The chemical problem at this site on the HTH hxlR-type domain-containing protein from Levilactobacillus was one of mixed character. Leucine and valine side chains lay among lysines, glutamines, histidines and an arginine, so a minibinder had to cover greasy surface while accommodating polar and charged neighbors.

Target sequence: MPISTQPTDCALPTEPRDYYHEDCPVLYALGKVDQKWKLPILWQIAGHHGLRYNELKRQVRGVTNTMLTKSLRELESDGLVSRHATSTVPPEVAYRLTLKGKQLLVTLQDLHQWGVTQLKQERRQQHAN

Starting binder, 85 residues: NNKEELFKEQFKEILEKYEDGSEEMKELVEFLKENVENMSAKNLLAMLELVLEDPEEFKEDYGEDAVEAVEELIKLVKEFLRENQ

This is the structural model for those sequences.
């Protein structure tokens, strides 16, 4: 039985559609990280290969305990982070990226690079003033 | 394009060597088969290398063979990217 070869698995729309009302894949994906603290949290976890709560609090500058706790709960509920007991004595809880979390961050690398370019251009324009 | 489709087939052929393992390994194989279809080779490599930054965690989650599988896949993806730069 042949495996389907779908010509329309493009991540971007190729024809006009209403992608803004429901089931828009880009809006769905951005919704997983559209809260102020979620991307900084994911970035710090990735860059340190897991972090405990108080380490995250220090690395994500300005976050309150309330917002950090809420953000971590939501990231865990979305399957982007998981809690693991450390092997220390006493055991402590560390937050690690799941495979889904790693996949999401990697797909954002091109957006990150676009942002780097735009910020450099803004700095040149501000310097010329 | 012909080279990209050959790459995806080779990627899946590597995964097929591991699909008769544990339930966790089967889940990993399914996940990676979806990723090769839906991610650029550059992003796929970055994800695989990120997985191997903590291989003991990965092995705890997916078993001993999972690290070997990802290492094979990394070699394939790097060769593809080198040839198609």
């Amino acid at each position: 039985m042949p495996i389907s070869t779908q010509p329309t698995d493009c991540a971007l729309p190729t024809e006009p559609r209403d992608y803004y009302h429901e089931d828009c894949p880009v809006l769905y994906a951005l919704g997983k990280v559209d809260q102020k603290w979620k991307l900084p949290i994911l970035w710090q976890i990735a860059g340190h290969h897991g972090l405990r709560y108080n380490e995250l609090k220090r690395q994500v500058r300005g976050v309150t305990n309330t917002m950090l706790t809420k953000s971590l709960r939501e990231l865990e509920s979305d399957g982007l982070v998981s809690r693991h007991a450390t092997s220390t004595v006493p055991p402590e809880v560390a937050y690690r990226l799941t495979l889904k979390g790693k996949q999401l961050l990697v797909t954002l690398q091109d957006l990150h690079q676009w942002g780097v370019t735009q910020l450099k251009q803004e700095r040149r324009q501000q310097h010329a003033n | 394009n012909n080279k990209e489709e050959l790459f995806k087939e080779q990627f899946k052929e590597i995964l097929e060597k591991y699909e008769d393992g544990s339930e966790e390994m089967k889940e990993l194989v399914e996940f990676l088969k979806e990723n090769v279809e839906n991610m650029s080779a550059k992003n796929l490599l970055a994800m695989l290398e990120l997985v191997l930054e903590d291989p003991e965690e990965f092995k705890e989650d997916y078993g001993e063979d999972a690290v070997e599988a990802v290492e094979e896949l990394i070699k394939l993806v790097k060769e593809f990217l080198r040839e198609n730069q």

All structures and binding outcomes described here came from computation, not measurement. Swaps always refer to the binder, and each round was compared with the incumbent, the best design up to that point.

## Round 1: M47L/E57S

M47L/E57S was predicted to strengthen binding and became the incumbent. In binder helix 3, M47 had lain against target K102, Q103 and V106, and leucine kept the first two. In helix 4, serine gave up the salt bridge from E57 to target R96 but still touched that arginine. The shorter contact list did not explain the gain, and neither swap could be credited alone.

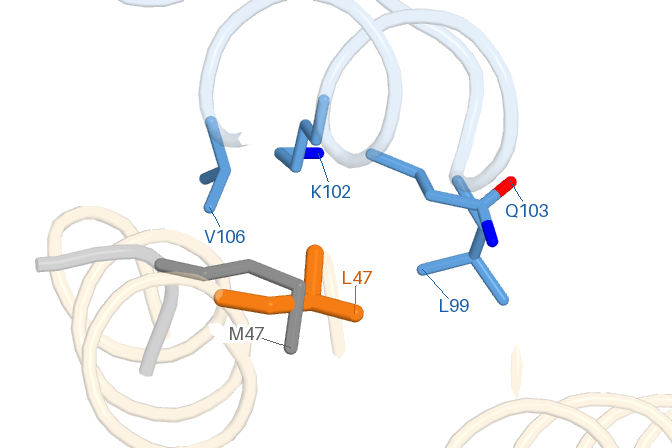
M47L with the old side chain in gray, the new one in orange, and target L99, K102, Q103 and V106 in blue. Here and below, any dashes link polar atoms that lie close in one sampled model; some don't hold up in repeat predictions, and the text doesn't count them.

## Round 2: L50F

L50F was superior by the score and was carried forward. Leucine at this helix 3 position had reached only target K102, whereas phenylalanine also met target A46, L97 and L105. Binder L47 regained target V106 as well. The larger ring probably filled a hydrophobic recess, lined partly by the lysine's methylenes, that leucine had left open.

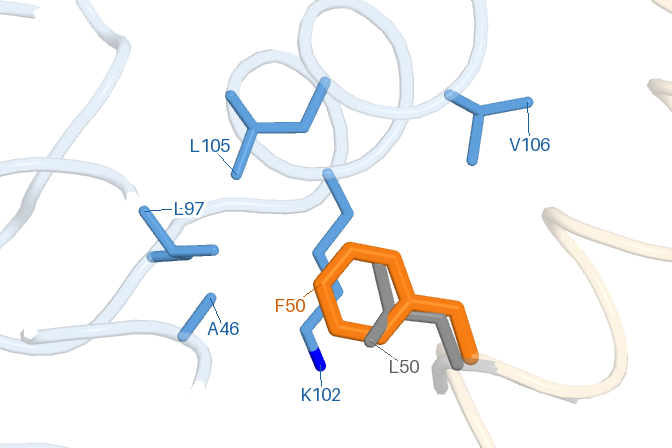
L50F with target A46, L97, K102, L105 and V106.

## Round 3: Y62F

Y62F left predicted binding about the same, so tyrosine stayed. Either ring rested against target L99 from helix 4, suggesting that the hydroxyl contributed little.

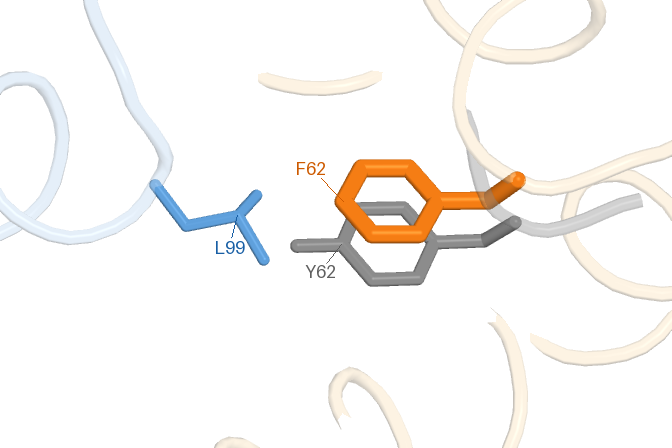
Y62F beside target L99.

## Round 4: L47I/E53K

L47I/E53K was computed to be unfavorable and was dropped. Isoleucine kept target Q103 and V106 but lost K102, which both methionine and leucine had reached. At position 53 in helix 3, glutamate had lain against target H49, while lysine only grazed it. Branching close to the backbone might have fitted poorly, or a positive charge might have been unwelcome near the target's basic residues. The pair could not separate these explanations.

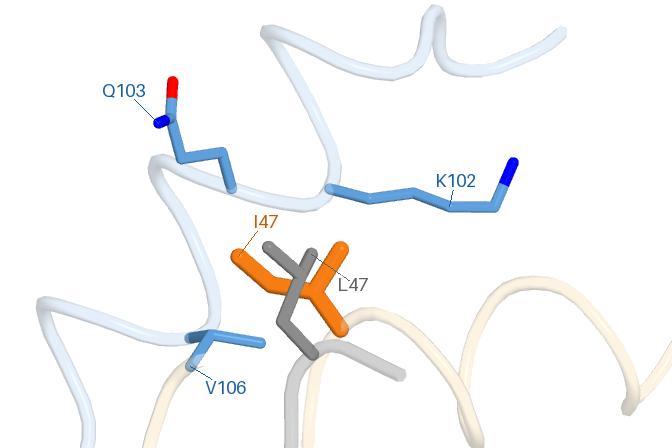
L47I with target K102, Q103 and V106.

## Round 5: E53Q/E60Y

E53Q/E60Y was predicted to impair binding, and the incumbent stood. Glutamine lost the contact with target H49, and tyrosine in helix 4 lost the salt bridge from E60 to target R96. Neither found a lasting new partner. Removing two negative charges near a basic surface was a plausible cause, though the share of each was unknown.

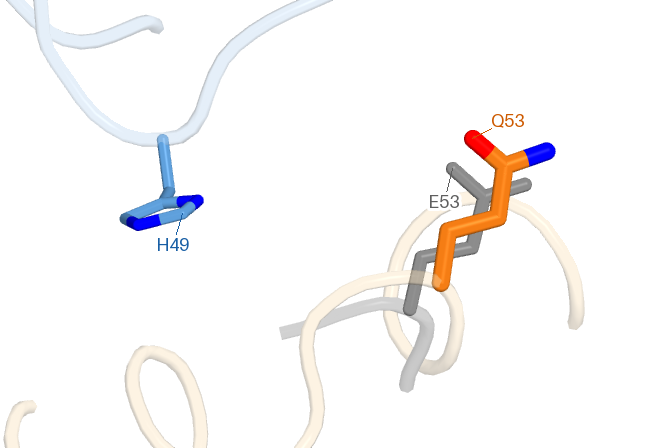
E53Q near target H49.

## Round 6: N1S

N1S made no appreciable difference to the score and was not kept. Neither residue at the binder's N-terminus engaged the target consistently, so there was little to gain or lose.

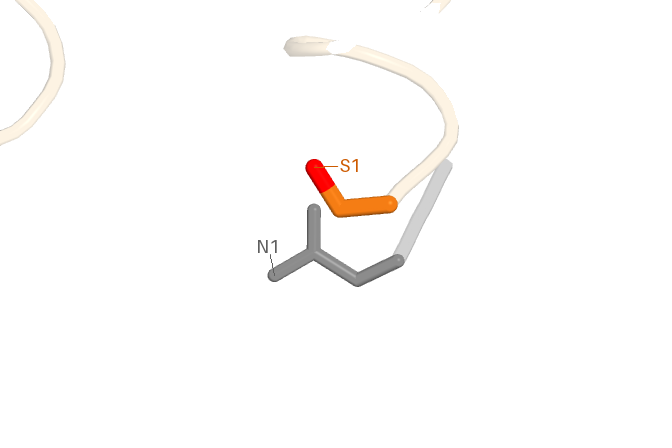
N1S, with no target residue close enough to be drawn.

## Round 7: F31L/E60D

The F31L/E60D variant was expected to be a weaker binder and was set aside. F31 in helix 2 had spanned target L99 and Q103, but leucine reached only L99. Aspartate at position 60 preserved the salt bridge to target R96, although binder D61 lost its own. Binder L47 picked up target L99. Reduced coverage by the smaller side chain at 31 could have mattered, as could the rearrangement around the arginine.

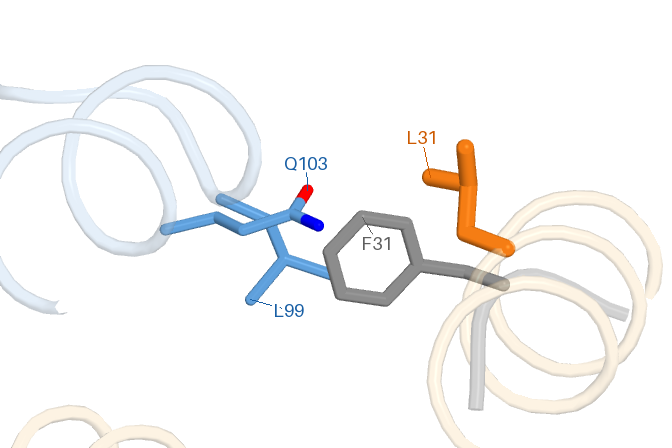
F31L with target L99 and Q103.

## Round 8: S57T/D61E

S57T/D61E was computed to be roughly neutral and was not adopted. In the incumbent, S57 had hydrogen-bonded to target R96, and threonine merely leaned against it. Further along helix 4, the longer glutamate kept the salt bridge to R96 and also reached target H84. These changes either offset each other or mattered little.

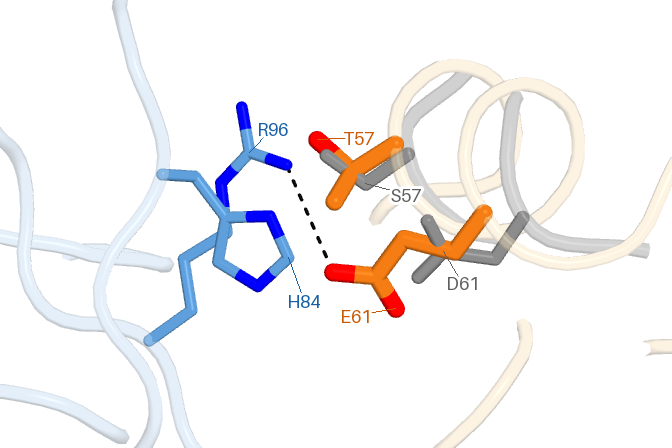
S57T and D61E with target H84 and R96.

## Round 9: N35S/V51I

N35S/V51I was predicted to improve binding, and both swaps entered the incumbent. Serine in helix 2 preserved the hydrogen bond that asparagine had made to target Q103. V51 in helix 3 had only skimmed target L99 and K102, whereas isoleucine settled firmly against L99. Binder L47 lost its contact with target V106. One extra carbon closing a hydrophobic gap was an appealing explanation, but the serine could also have contributed.

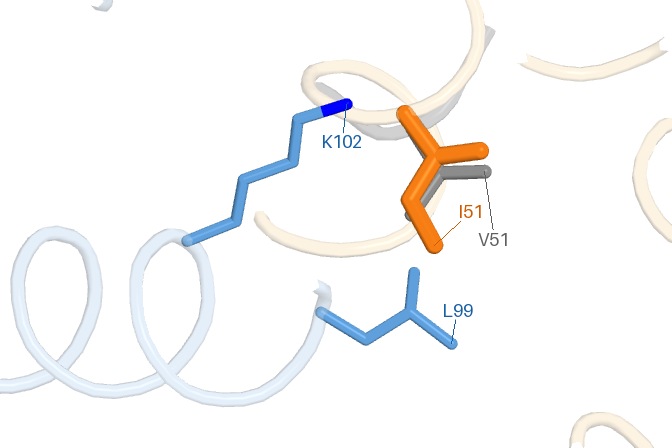
V51I with target L99 and K102.

## Round 10: L28H/F31W

L28H/F31W was markedly inferior by the score and was discarded. In helix 2, histidine brushed target L99 just as leucine had, and tryptophan kept the phenylalanine's contacts with target L99 and Q103. Binder F58 even made firmer contact with L99. The contacts therefore did not account for the drop. A polar imidazole or a bulky indole might have disturbed the binder's own packing.

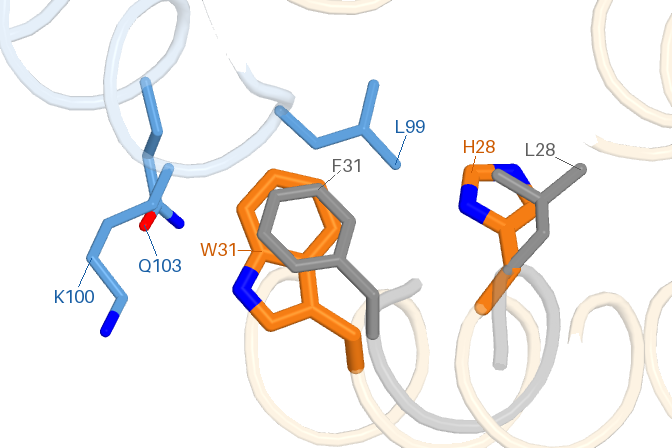
L28H and F31W with target L99, K100 and Q103.

## Round 11: M39Y/N43Y

With M39Y/N43Y, predicted binding was essentially unchanged, and the incumbent remained. In the loop before helix 3, tyrosine made only glancing contact with target Q103, which M39 had covered. Y43 kept the asparagine's contact with target V106, lay against target T107, and hydrogen-bonded to both T107 and the Q103 backbone. Binder L47 also recovered V106. The new hydrogen bonds may only have repaid the cost of displacing water, or been offset by the loss at position 39.

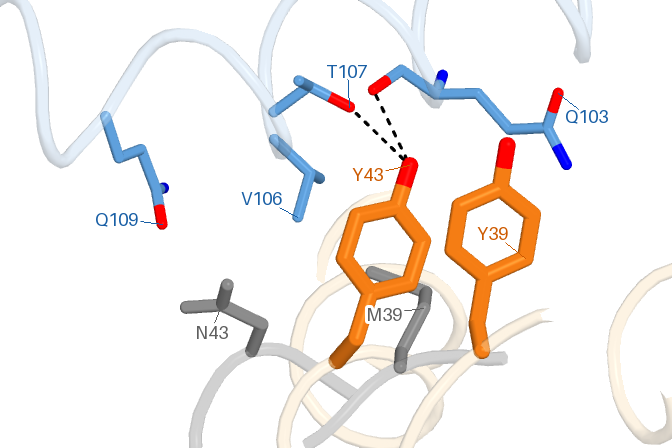
M39Y and N43Y with target Q103, V106, T107 and Q109.

## Round 12: G21E

G21E was about level with the incumbent by the score, so glycine stayed. This loop position had no persistent target contact with either residue. Binder E53 came back against target H49, without evident benefit.

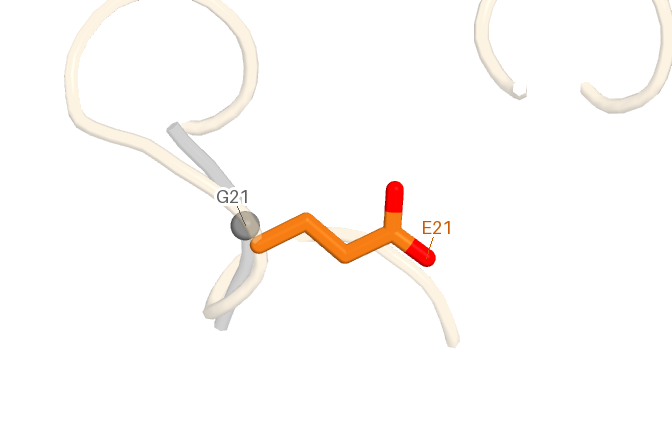
G21E, with no target residue near enough to be shown.

## Round 13: D61E

D61E on its own was predicted to have little effect and was not retained. Unlike in round 8, the glutamate lost the salt bridge to target R96 and only grazed target H84. That bridge thus appeared dispensable, perhaps because binder E60 was still available to the arginine.

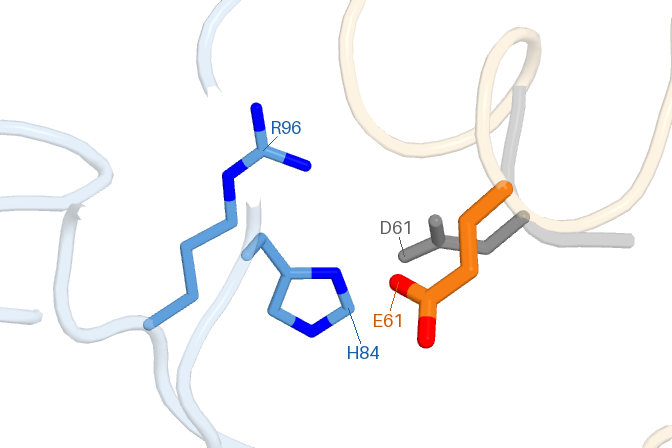
D61E with target H84 and R96.

## Round 14: F58W

F58W was predicted to weaken binding severely and was rejected. Phenylalanine in helix 4 had hardly reached target L99, while tryptophan pressed against it. Closer contact was evidently not enough. The indole was probably too large for the space, straining either the binder's helices or their fit to the target.

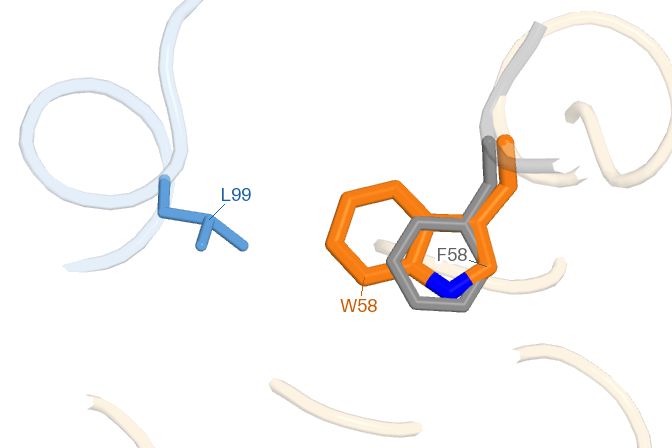
F58W beside target L99.

## Round 15: S57N/E60Y

S57N/E60Y was computed to be neither favorable nor unfavorable, and the incumbent was kept. S57 had only brushed target R96 in this incumbent, whereas asparagine lay along it and formed a hydrogen bond. Tyrosine again lost the E60 salt bridge. Either the asparagine compensated or the bridge was worth little.

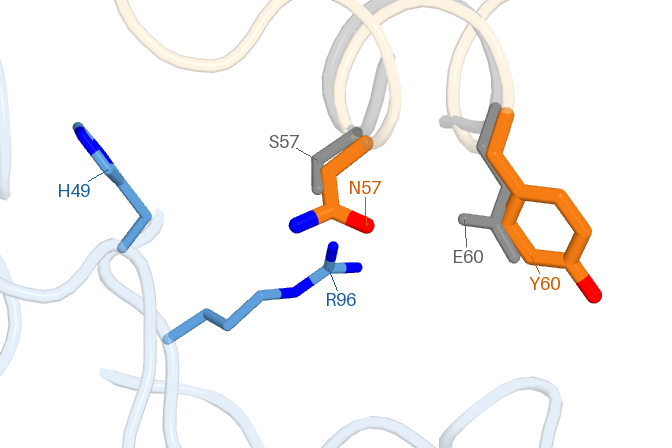
S57N and E60Y with target H49 and R96.

## Round 16: A46V/F50R

A46V/F50R was expected to give a much weaker binder and went no further. Valine at binder position 46 touched target V106, as alanine had. Arginine lost the phenylalanine's contacts with target A46 and L97 and only skimmed target K102, L105, V106 and Q109. Binder M39 and L47 gained target V106, and binder E53 gained target H49, to no avail. Replacing a well-seated ring with a positive charge beside a lysine was the likeliest cause, consistent with round 2, although the valine was not tested separately.

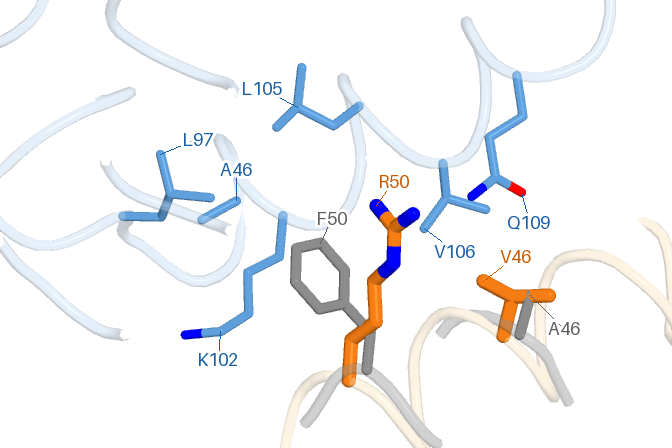
A46V and F50R with target A46, L97, K102, L105, V106 and Q109.

## Round 17: E60M

E60M left the score roughly where it was and was not taken up. Methionine gave up the salt bridge to target R96 and made no lasting contact in its place. Exposed salt bridges often add little because water already solvates both charges well. Together with round 15, this hinted that the loss in round 5 owed more to E53Q, though that round used an earlier incumbent.

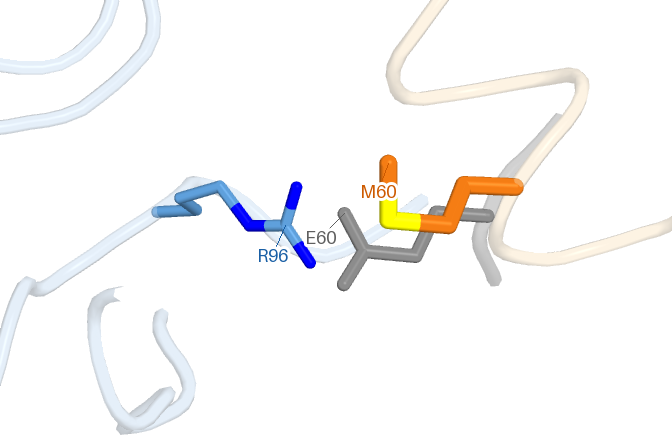
E60M near target R96.

## The resulting design

The best design overall was the incumbent from round 9, carrying N35S/M47L/L50F/V51I/E57S. It was far superior to the start by the score, and its interface was predicted with confidence.

Final binder: NNKEELFKEQFKEILEKYEDGSEEMKELVEFLKESVENMSAKNLLALLEFILEDPESFKEDYGEDAVEAVEELIKLVKEFLRENQ

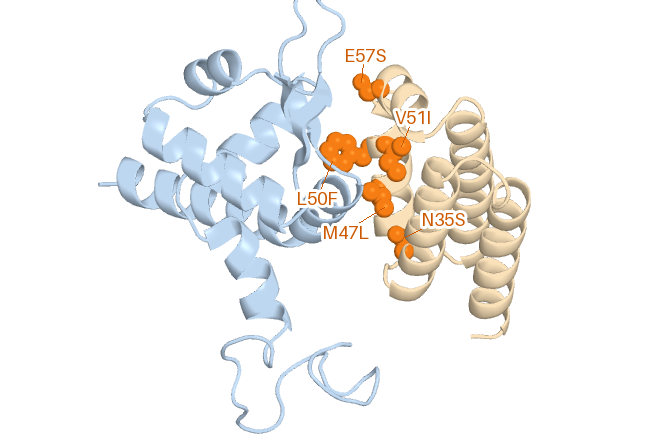
The whole final complex, with the target in pale blue, the binder in pale orange, and side chains that differ from the start as orange spheres.

## What the target wanted

The predictions favored a closely fitted hydrophobic center. The clearest preference was for phenylalanine at binder position 50, against target A46, L97, K102 and L105. Binder F31, I51 and Y62 covered target L99, with phenylalanine serving equally well at 62, and binder L47 lay across target K102 and Q103. A small hydrogen-bonding residue at binder position 35 and methionine at 39 also met target Q103, while binder N43 and A46 covered target V106. Support for S35, L47 and I51 came only from paired swaps.

The polar rim was more forgiving. Binder E60 and D61 formed salt bridges to target R96, but either bridge could be lost with little predicted cost, and position 57 tolerated several small polar residues. Near target H49, where binder D54 made the contact in the final model, keeping E53 looked prudent, since both pairs that replaced it fared worse.

The predictions argued most directly against tryptophan at binder position 58. With less certainty about the individual swaps, they also disfavored arginine at 50, histidine at 28, isoleucine at 47, and either leucine or tryptophan at 31. Overall, they favored nonpolar side chains sized to the available space, and extra contacts alone did not guarantee a better design.